Reshaping a minibinder against a response regulator

The surface covered by this binder lay along one helix of a response regulator and spread onto the loops beside it. Leucine, isoleucine and methionine formed a greasy centre, with aspartates at the rim and a stretch of exposed backbone along one edge. The 64-residue minibinder set a helix and three strands against it.

Target sequence: MNHATAHARILLVEDNDAIRLMTTDILSDEGYTVVAAEDAEVALQQLQNLPVFDLLLSDICLPGMNGRDLADNARVLYPSLPIVFMTGFAGAASARKDFLASGMRLLTKPFTLRDLLDTVRTSL

Starting binder: QAREDLERLVAAFRAYRRALREGRALDSVVILEFAERAPDGNPSYAVAYYEPPDNEFYLYSVRQ

This is the structural model for those sequences.
Amino acid sequence: MNHATAHARILLVEDNDAIRLMTTDILSDEGYTVVAAEDAEVALQQLQNLPVFDLLLSDICLPGMNGRDLADNARVLYPSLPIVFMTGFAGAASARKDFLASGMRLLTKPFTLRDLLDTVRTSL
Amino acid sequence: QAREDLERLVAAFRAYRRALREGRALDSVVILEFAERAPDGNPSYAVAYYEPPDNEFYLYSVRQ
């Protein structure tokens, strides 16, 4: 039974409007509470001002601050925050060793909706 | 106008997902594409892709 994880609060960080809206819709249909941010600056504001998130779901390739830097800043505030990065092939290759700190995972594009939901579920 | 096109794409995506949840599998490939300019000014594309044998949507984005 997953009802506790279905109530989780997810901070979604994605600069592509269509992907952000579609991903929000998928996760909301599963019962998650999603707060979406279009860039790292908005994401950092959300992390500082509101109740604790249960998961940071972030693209690696963000304008300005990259997703790894965002994750490092989030971990200063919440050292055990689970983090899932969404990445393309190039990002995945470069991130393998350095990204897989405790509680950090990669979701490689293209991904299925099942892959997204399974990865989120098992990271909570 | 671009916002309206985005809303239509997301609504179509939602409708296709609902159909699949209700057991109404699609017999053909579905491709939903949306081109936009990222906040840093670079072009990017979002794609939701469905193929009947897999019976699943795939999501990806490409930044130019």
């Amino acid at each position: 039974m997953n009802h506790a994880t279905a109530h989780a609060r997810i901070l979604l960080v994605e600069d592509n409007d269509a992907i952000r809206l579609m991903t929000t819709d998928i996760l909301s249909d599963e019962g998650y509470t999603v707060v979406a941010a279009e860039d790292a600056e908005v994401a950092l504001q959300q992390l500082q001002n509101l109740p604790v998130f249960d998961l940071l779901l972030s693209d690696i390739c963000l304008p300005g601050m990259n997703g790894r830097d965002l994750a490092d800043n989030a971990r200063v505030l919440y050292p055990s925050l689970p983090i899932v990065f969404m990445t393309g092939f190039a990002g995945a290759a470069s991130a393998r060793k350095d990204f897989l700190a405790s509680g950090m995972r990669l979701l490689t594009k293209p991904f299925t909706l099942r892959d997204l939901l399974d990865t989120v579920r098992t990271s909570l | 106008q671009a916002r309206e096109d985005l809303e239509r794409l997301v609504a179509a995506f939602r409708a296709y997902r609902r159909a699949l949840r209700e057991g109404r599998a699609l017999d053909s490939v579905v491709i939903l594409e949306f081109a936009e300019r990222a906040p840093d000014g670079n072009p990017s594309y979002a794609v939701a892709y469905y193929e009947p044998p897999d019976n699943e949507f795939y999501l990806y984005s490409v930044r130019q």

The structures and all effects on binding described here were computed by a prediction model, and none was measured at the bench. Each design was made from the best one so far, called the parent, and compared with it. Swaps always refer to the binder.

1. A46→G removed a methyl group from the binder's second strand, where it had rested against the target's I19. The modelled interface deteriorated sharply, and the swap was dropped. The model could no longer place the binder with confidence, and the loss of that small contact did not by itself explain so large a fall.

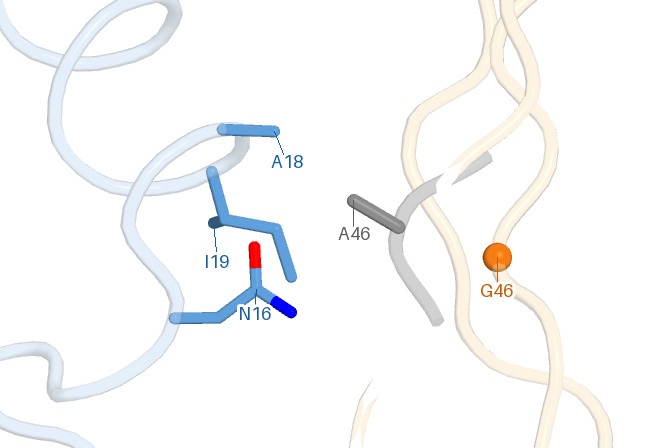
A46→G near the target's N16, A18 and I19, with the old side chain in gray, the new one in orange and target residues in blue. The close-ups each come from a single predicted structure, whose polar contacts are dashed; the description keeps to bonds found in a majority of the models.

2. R17→Y + V62→R changed the helix and the third strand. Binder R17 had formed salt bridges with the target's D25 and D29 while lying against I26 and L113, and V62 had no lasting contact. The design scored level with the parent and was not kept. The tyrosine covered the target's I26, D29 and L113, while binder R18 and R21 gained salt bridges to target D29 and E30, perhaps making up for those lost.

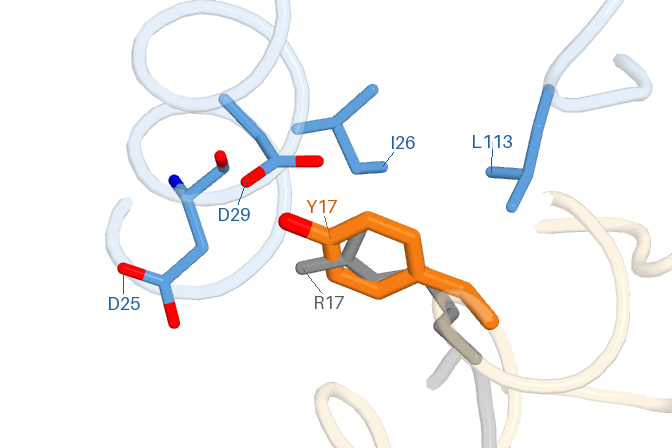
R17→Y beside the target's D25, I26, D29 and L113.

3. L9→V + R17→Y + N55→G + Y60→D came next. L9 had touched the target's M22, R17 its D25, I26, D29 and L113, and Y60 its P110, while N55 had no steady partner. The combination was predicted to improve binding and became the parent. Y17 and the nearby arginines behaved much as in design 2, V9 only grazed M22, and D60 still met P110. Glycine may have eased the bend of the loop at 55, but no single swap could be credited.

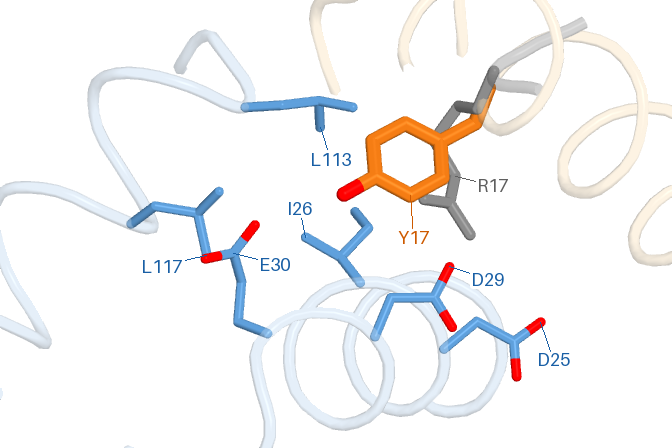
R17→Y among the target's D25, I26, D29, E30, L113 and L117.

4. In R14→H + Y45→M + E56→S + Y58→M, binder R14 and E56 had made salt bridges with the target's D25 and R114, respectively. E56 and Y58 had both leaned on target T112, and Y45 had brushed N16. By the model, this design was far less likely to bind. No reliable placement emerged, possibly because charge pairs on both sides of the interface were removed together.

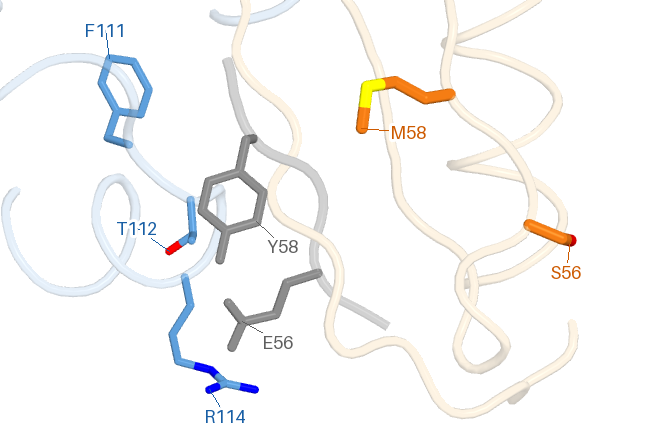
E56→S and Y58→M by the target's F111, T112 and R114, with the variant laid onto the earlier design's pose.

5. L6→I + A46→L + E56→S + R63→Q reached across the site. On the target, L6 had contacted D17, A18 and L21, A46 had met I19, E56 had engaged T112 and R114, and R63 had hydrogen-bonded to the backbone of C61. The design scored far below the parent, with its position left uncertain. Leucine may have been too large for the space beside I19, though the other swaps could equally have contributed.

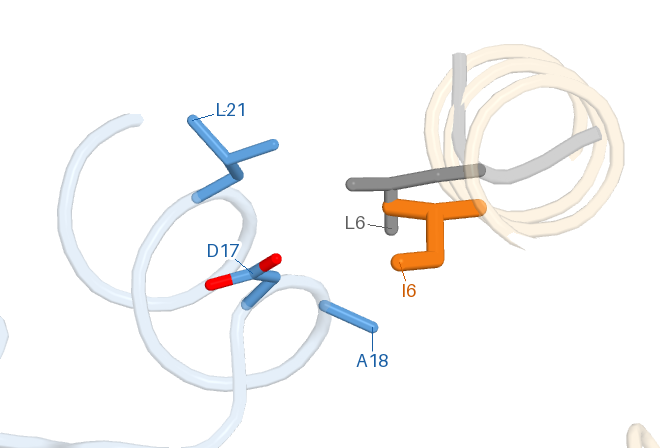
L6→I next to the target's D17, A18 and L21.

6. F13→R + S61→W replaced a phenylalanine lying across the target's M22, I26 and L113, and a serine hydrogen-bonded to its K109. The pair was predicted to impair binding severely, and the model settled on no dependable complex. Burying a charge in the greasy centre would be costly, as would forcing tryptophan into a serine's space, so either could have been responsible.

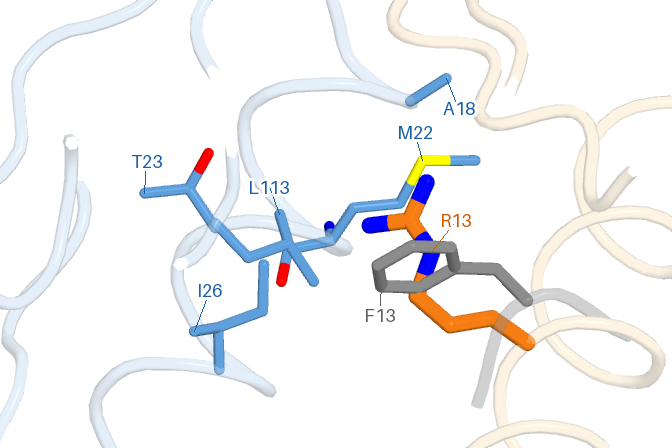
F13→R near the target's A18, M22, T23, I26 and L113, with the variant laid onto the earlier design's pose.

7. E36→Q + E56→D altered two glutamates. E36 had touched the target's N16 and D17, bonding to the backbone of D17 while sitting near its negative charge. E56 had met target T112 and R114. The modelled interface improved, and both swaps were carried forward. Q36 kept the backbone bond without the like-charge repulsion. The shorter D56 retained the salt bridge to R114 and added hydrogen bonds to the backbone of target L113 and R114. Either change, or both, could account for the gain.

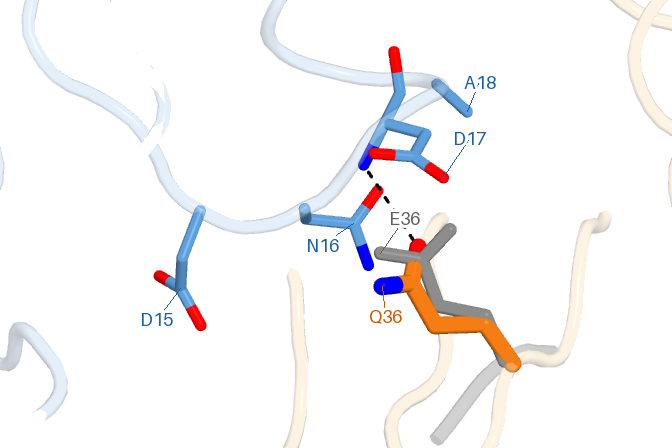
E36→Q alongside the target's D15, N16, D17 and A18.

8. R14→K + D56→F + F57→I + S61→V followed. Binder R14 had paired with the target's D25, D56 had held L113 and R114, F57 had lain against L113 and bonded to it backbone to backbone, and S61 had reached K109. The design fell far below the parent in score and could not be positioned reliably. Phenylalanine and valine cannot make the side-chain hydrogen bonds of D56 and S61, which may have been part of the cause.

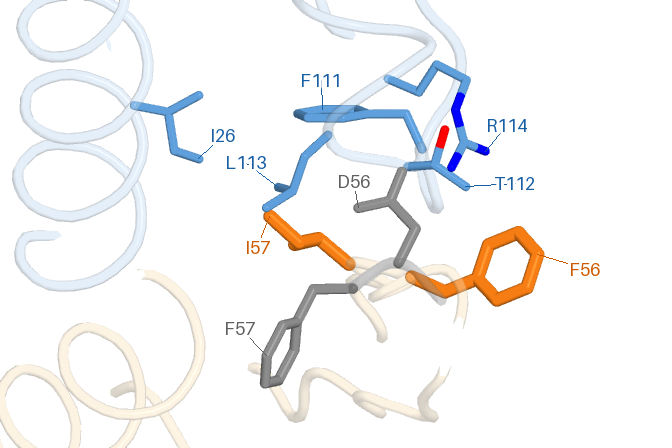
D56→F and F57→I near the target's I26, F111, T112, L113 and R114, with the variant laid onto the earlier design's pose.

9. D56→W changed only the loop aspartate that had bonded to the backbone of the target's L113 and R114 and paired with the latter's charge. The model judged it much less likely to bind and gave no trustworthy arrangement. Here the loss belonged to one swap. Exposed backbone NH groups are well served by a compact carboxylate, and a bulky indole probably neither fitted nor satisfied them.

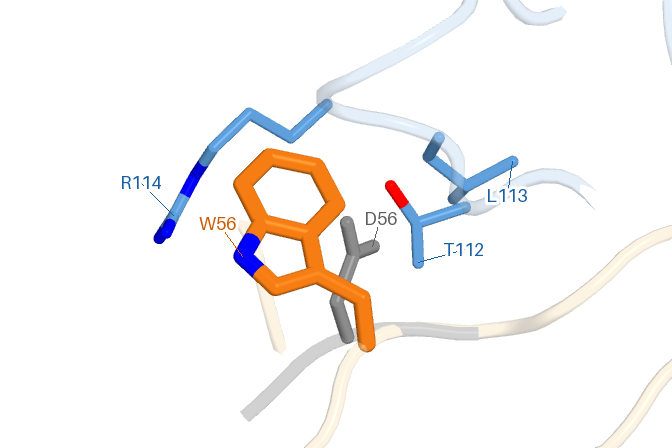
D56→W by the target's T112, L113 and R114.

10. V62→R was tried alone, at a strand position with no regular target contact. Predicted binding was essentially unchanged, and the parent stayed. The arginine found no partner either. Binder D56 lost its salt bridge to target R114 in this model, hinting that the charge pair was not the aspartate's main contribution.

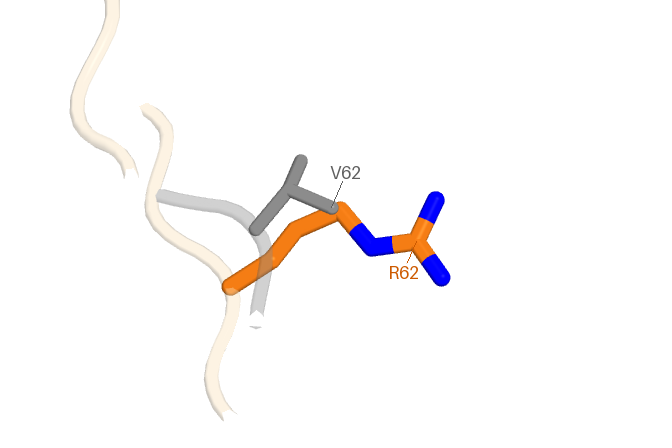
V62→R, with no target residue close enough to be drawn.

11. A48→Q lengthened a small side chain on the second strand that had sat against the target's M22. The modelled interface deteriorated badly, leaving no convincing placement. Glutamine probably brought too much bulk, along with a polar amide, to a close hydrophobic contact.

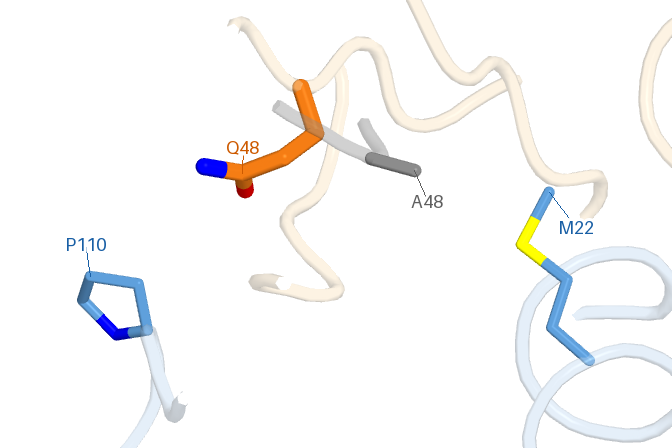
A48→Q near the target's M22 and P110, with the variant laid onto the earlier design's pose.

12. Y17→R restored the original residue where tyrosine had covered the target's I26, D29 and L113. It scored about the same as the parent, so tyrosine remained. Arginine kept the contacts with I26 and L113 and formed a salt bridge with D29, while binder R21 lost its link to target E30. Both residues seemed able to span the greasy patch and reach its acidic rim.

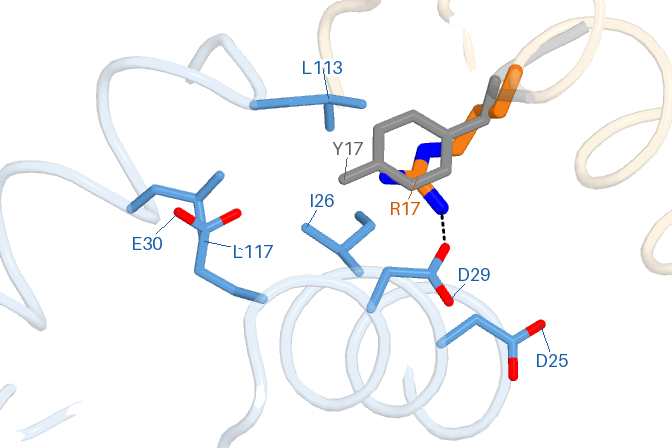
Y17→R among the target's D25, I26, D29, E30, L113 and L117.

13. F34→E + A46→G changed neighbouring strands, where F34 had rested on the target's A18 and A46 on its I19. This was predicted to impair binding greatly, and the binder's position became uncertain. Glutamate replaced a nonpolar contact with a negative charge near the target's D15 and D17, a plausible cost, although this pair alone could not separate the swaps.

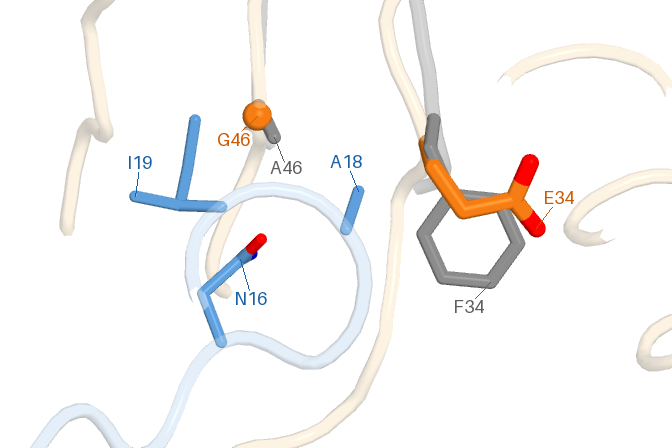
A46→G and F34→E beside the target's N16, A18 and I19.

14. A46→G was then made by itself on the current parent, again removing the methyl that touched the target's I19. By the model, the design was more likely to bind, and it became the new parent. G46 only skimmed target N16 and I19, but binder F34 gained a backbone hydrogen bond to N16, S44 gained a bond to target D15, and Y58 met target F111. The sheet may have settled closer. Since the same swap had fared so poorly in design 1, its value evidently depended on the intervening changes. The result also pointed to F34→E as the liability in design 13.

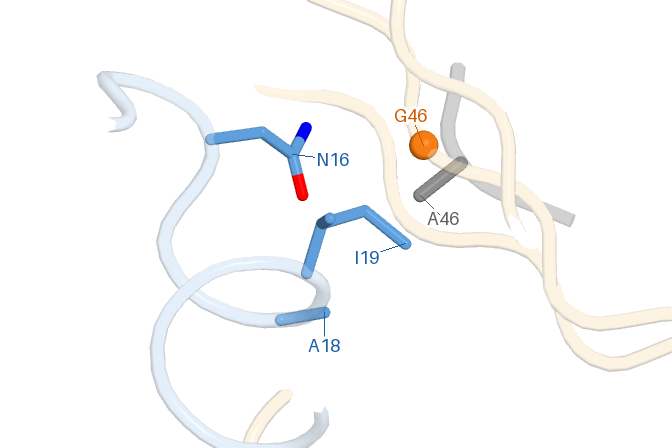
A46→G beside the target's N16, A18 and I19.

15. In V10→Y + S44→R + Y45→S + R63→L, V10 had touched the target's L21, S44 had bonded to its D15 and N16, and Y45 had just reached N16. Binder R63 had paired with target D15 and lain along the target loop from C61 to P63. The score dropped far below the parent's, with no well-defined complex. Crowding at 10 or 44 and the missing salt bridge were all possible causes.

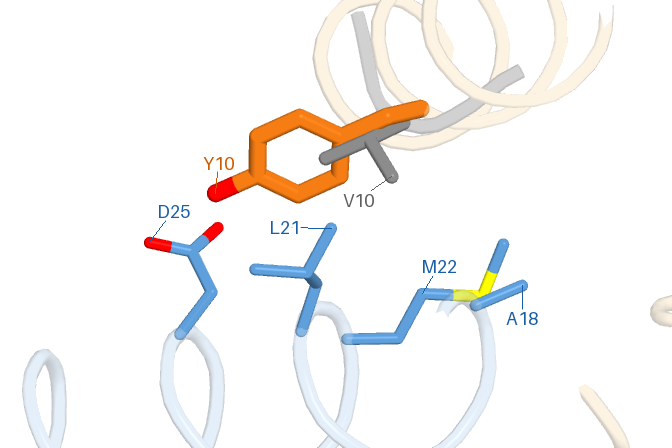
V10→Y near the target's A18, L21, M22 and D25.

16. Y17→D + D56→M + S61→H + R63→S involved four well-connected residues. On the target, Y17 had covered I26, D29 and L113, D56 had bonded to the backbone of L113 and R114, S61 had hydrogen-bonded to E14, D59 and K109, and R63 had paired with D15. The modelled interface deteriorated steeply, and no placement was reliable. The swaps disturbed several polar links and aimed an acid at target D29, so the cause may have been shared.

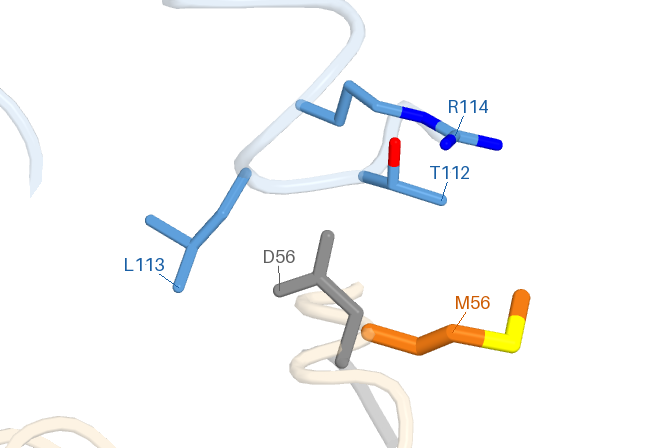
D56→M by the target's T112, L113 and R114.

17. D27→E lengthened an acidic loop residue that had no persistent contact with the target. Predicted binding held steady, and the swap was not adopted. The glutamate also stayed clear of the target, which probably explained the lack of effect.

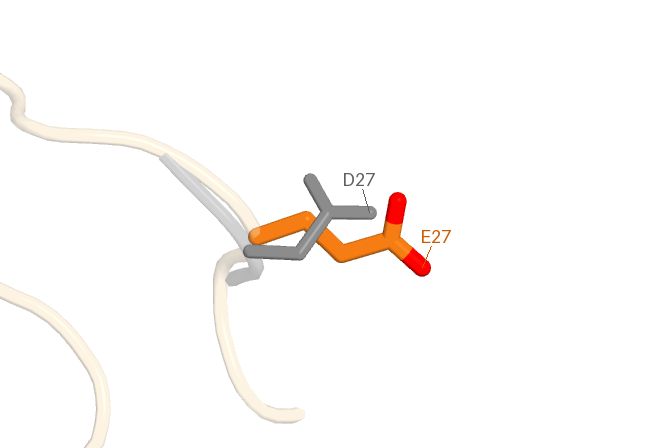
D27→E, with no target residue near enough to be drawn.

18. S44→T + V62→R changed the serine bonded to the target's D15 and N16, along with the valine that lacked a partner. The design scored on a par with the parent, which was retained. T44 kept the bond to N16 and rested against D15, while R62 came only fleetingly near target K109. Keeping a small hydroxyl side chain at 44 seemed to be enough.

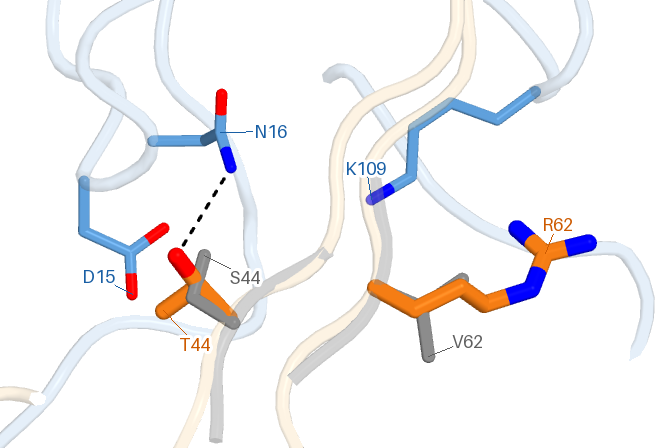
S44→T and V62→R near the target's D15, N16 and K109.

19. V10→W + V47→M + S61→Q + R63→M altered the helix and two strands. V10 had met the target's L21, V47 had grazed I19, S61 had bonded to E14, D59 and K109, and R63 had paired with D15. The model found this design far less likely to bind and could not dock it with confidence. Larger side chains at 10 and 61 may not have fitted, and methionine could not replace the salt bridge, but none was tested alone.

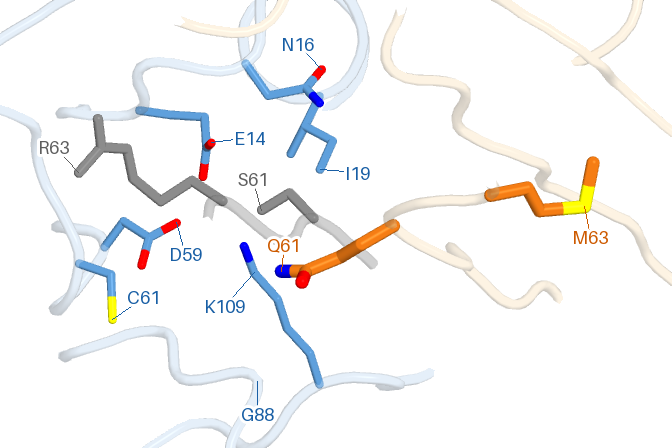
S61→Q and R63→M among the target's E14, N16, I19, D59, C61, G88 and K109.

The best overall was design 14, carrying L9→V + R17→Y + E36→Q + A46→G + N55→G + E56→D + Y60→D. It scored far above the starting binder, and its predicted interface was confident.

Final binder: QAREDLERVVAAFRAYYRALREGRALDSVVILEFAQRAPDGNPSYGVAYYEPPDGDFYLDSVRQ

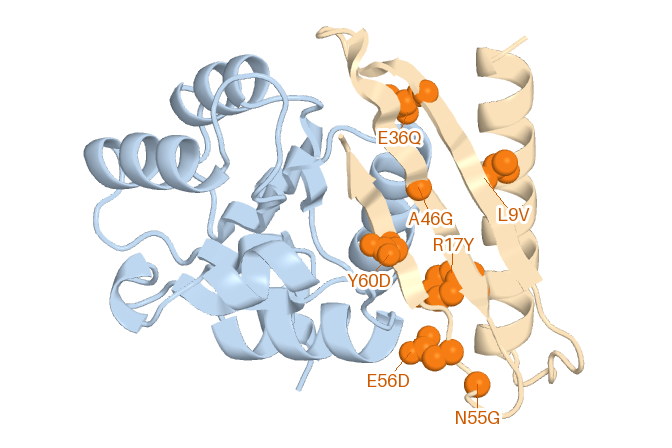
The final complex, with the target in pale blue, the binder in pale orange and side chains that differ from the start as orange spheres.

For this target, the predictions favored nonpolar cover over the central helix: binder L6 and V10 against target L21, F34 against A18, and F13 and a small A48 against M22. Binder position 17 accepted tyrosine or arginine over target I26 and L113, while arginines at 14 and 21 met the acidic D25 and D29. Glycine at 46 helped only in the later background.

Along the edges, the predictions favored close hydrogen bonding. Binder F57 and L59 paired with the backbone of target L113 and F111, with Y58 alongside and a short acid at 56 bonding to the backbone of L113 and R114. The best model also had a neutral amide at 36 beside target D17, a small hydroxyl at 44 by N16, serine at 61 among target E14, D59 and K109, and arginine at 63 for D15.

The clearest things to avoid, by the model, were tryptophan at 56, glutamine at 48 and glutamate at 34. Charge at 13, larger residues at 10 or 61, and loss of the arginine at 14 or 63 also accompanied large predicted losses, though only in combination with other swaps. The swaps tried at 27 and 62, away from the contact surface, made little difference.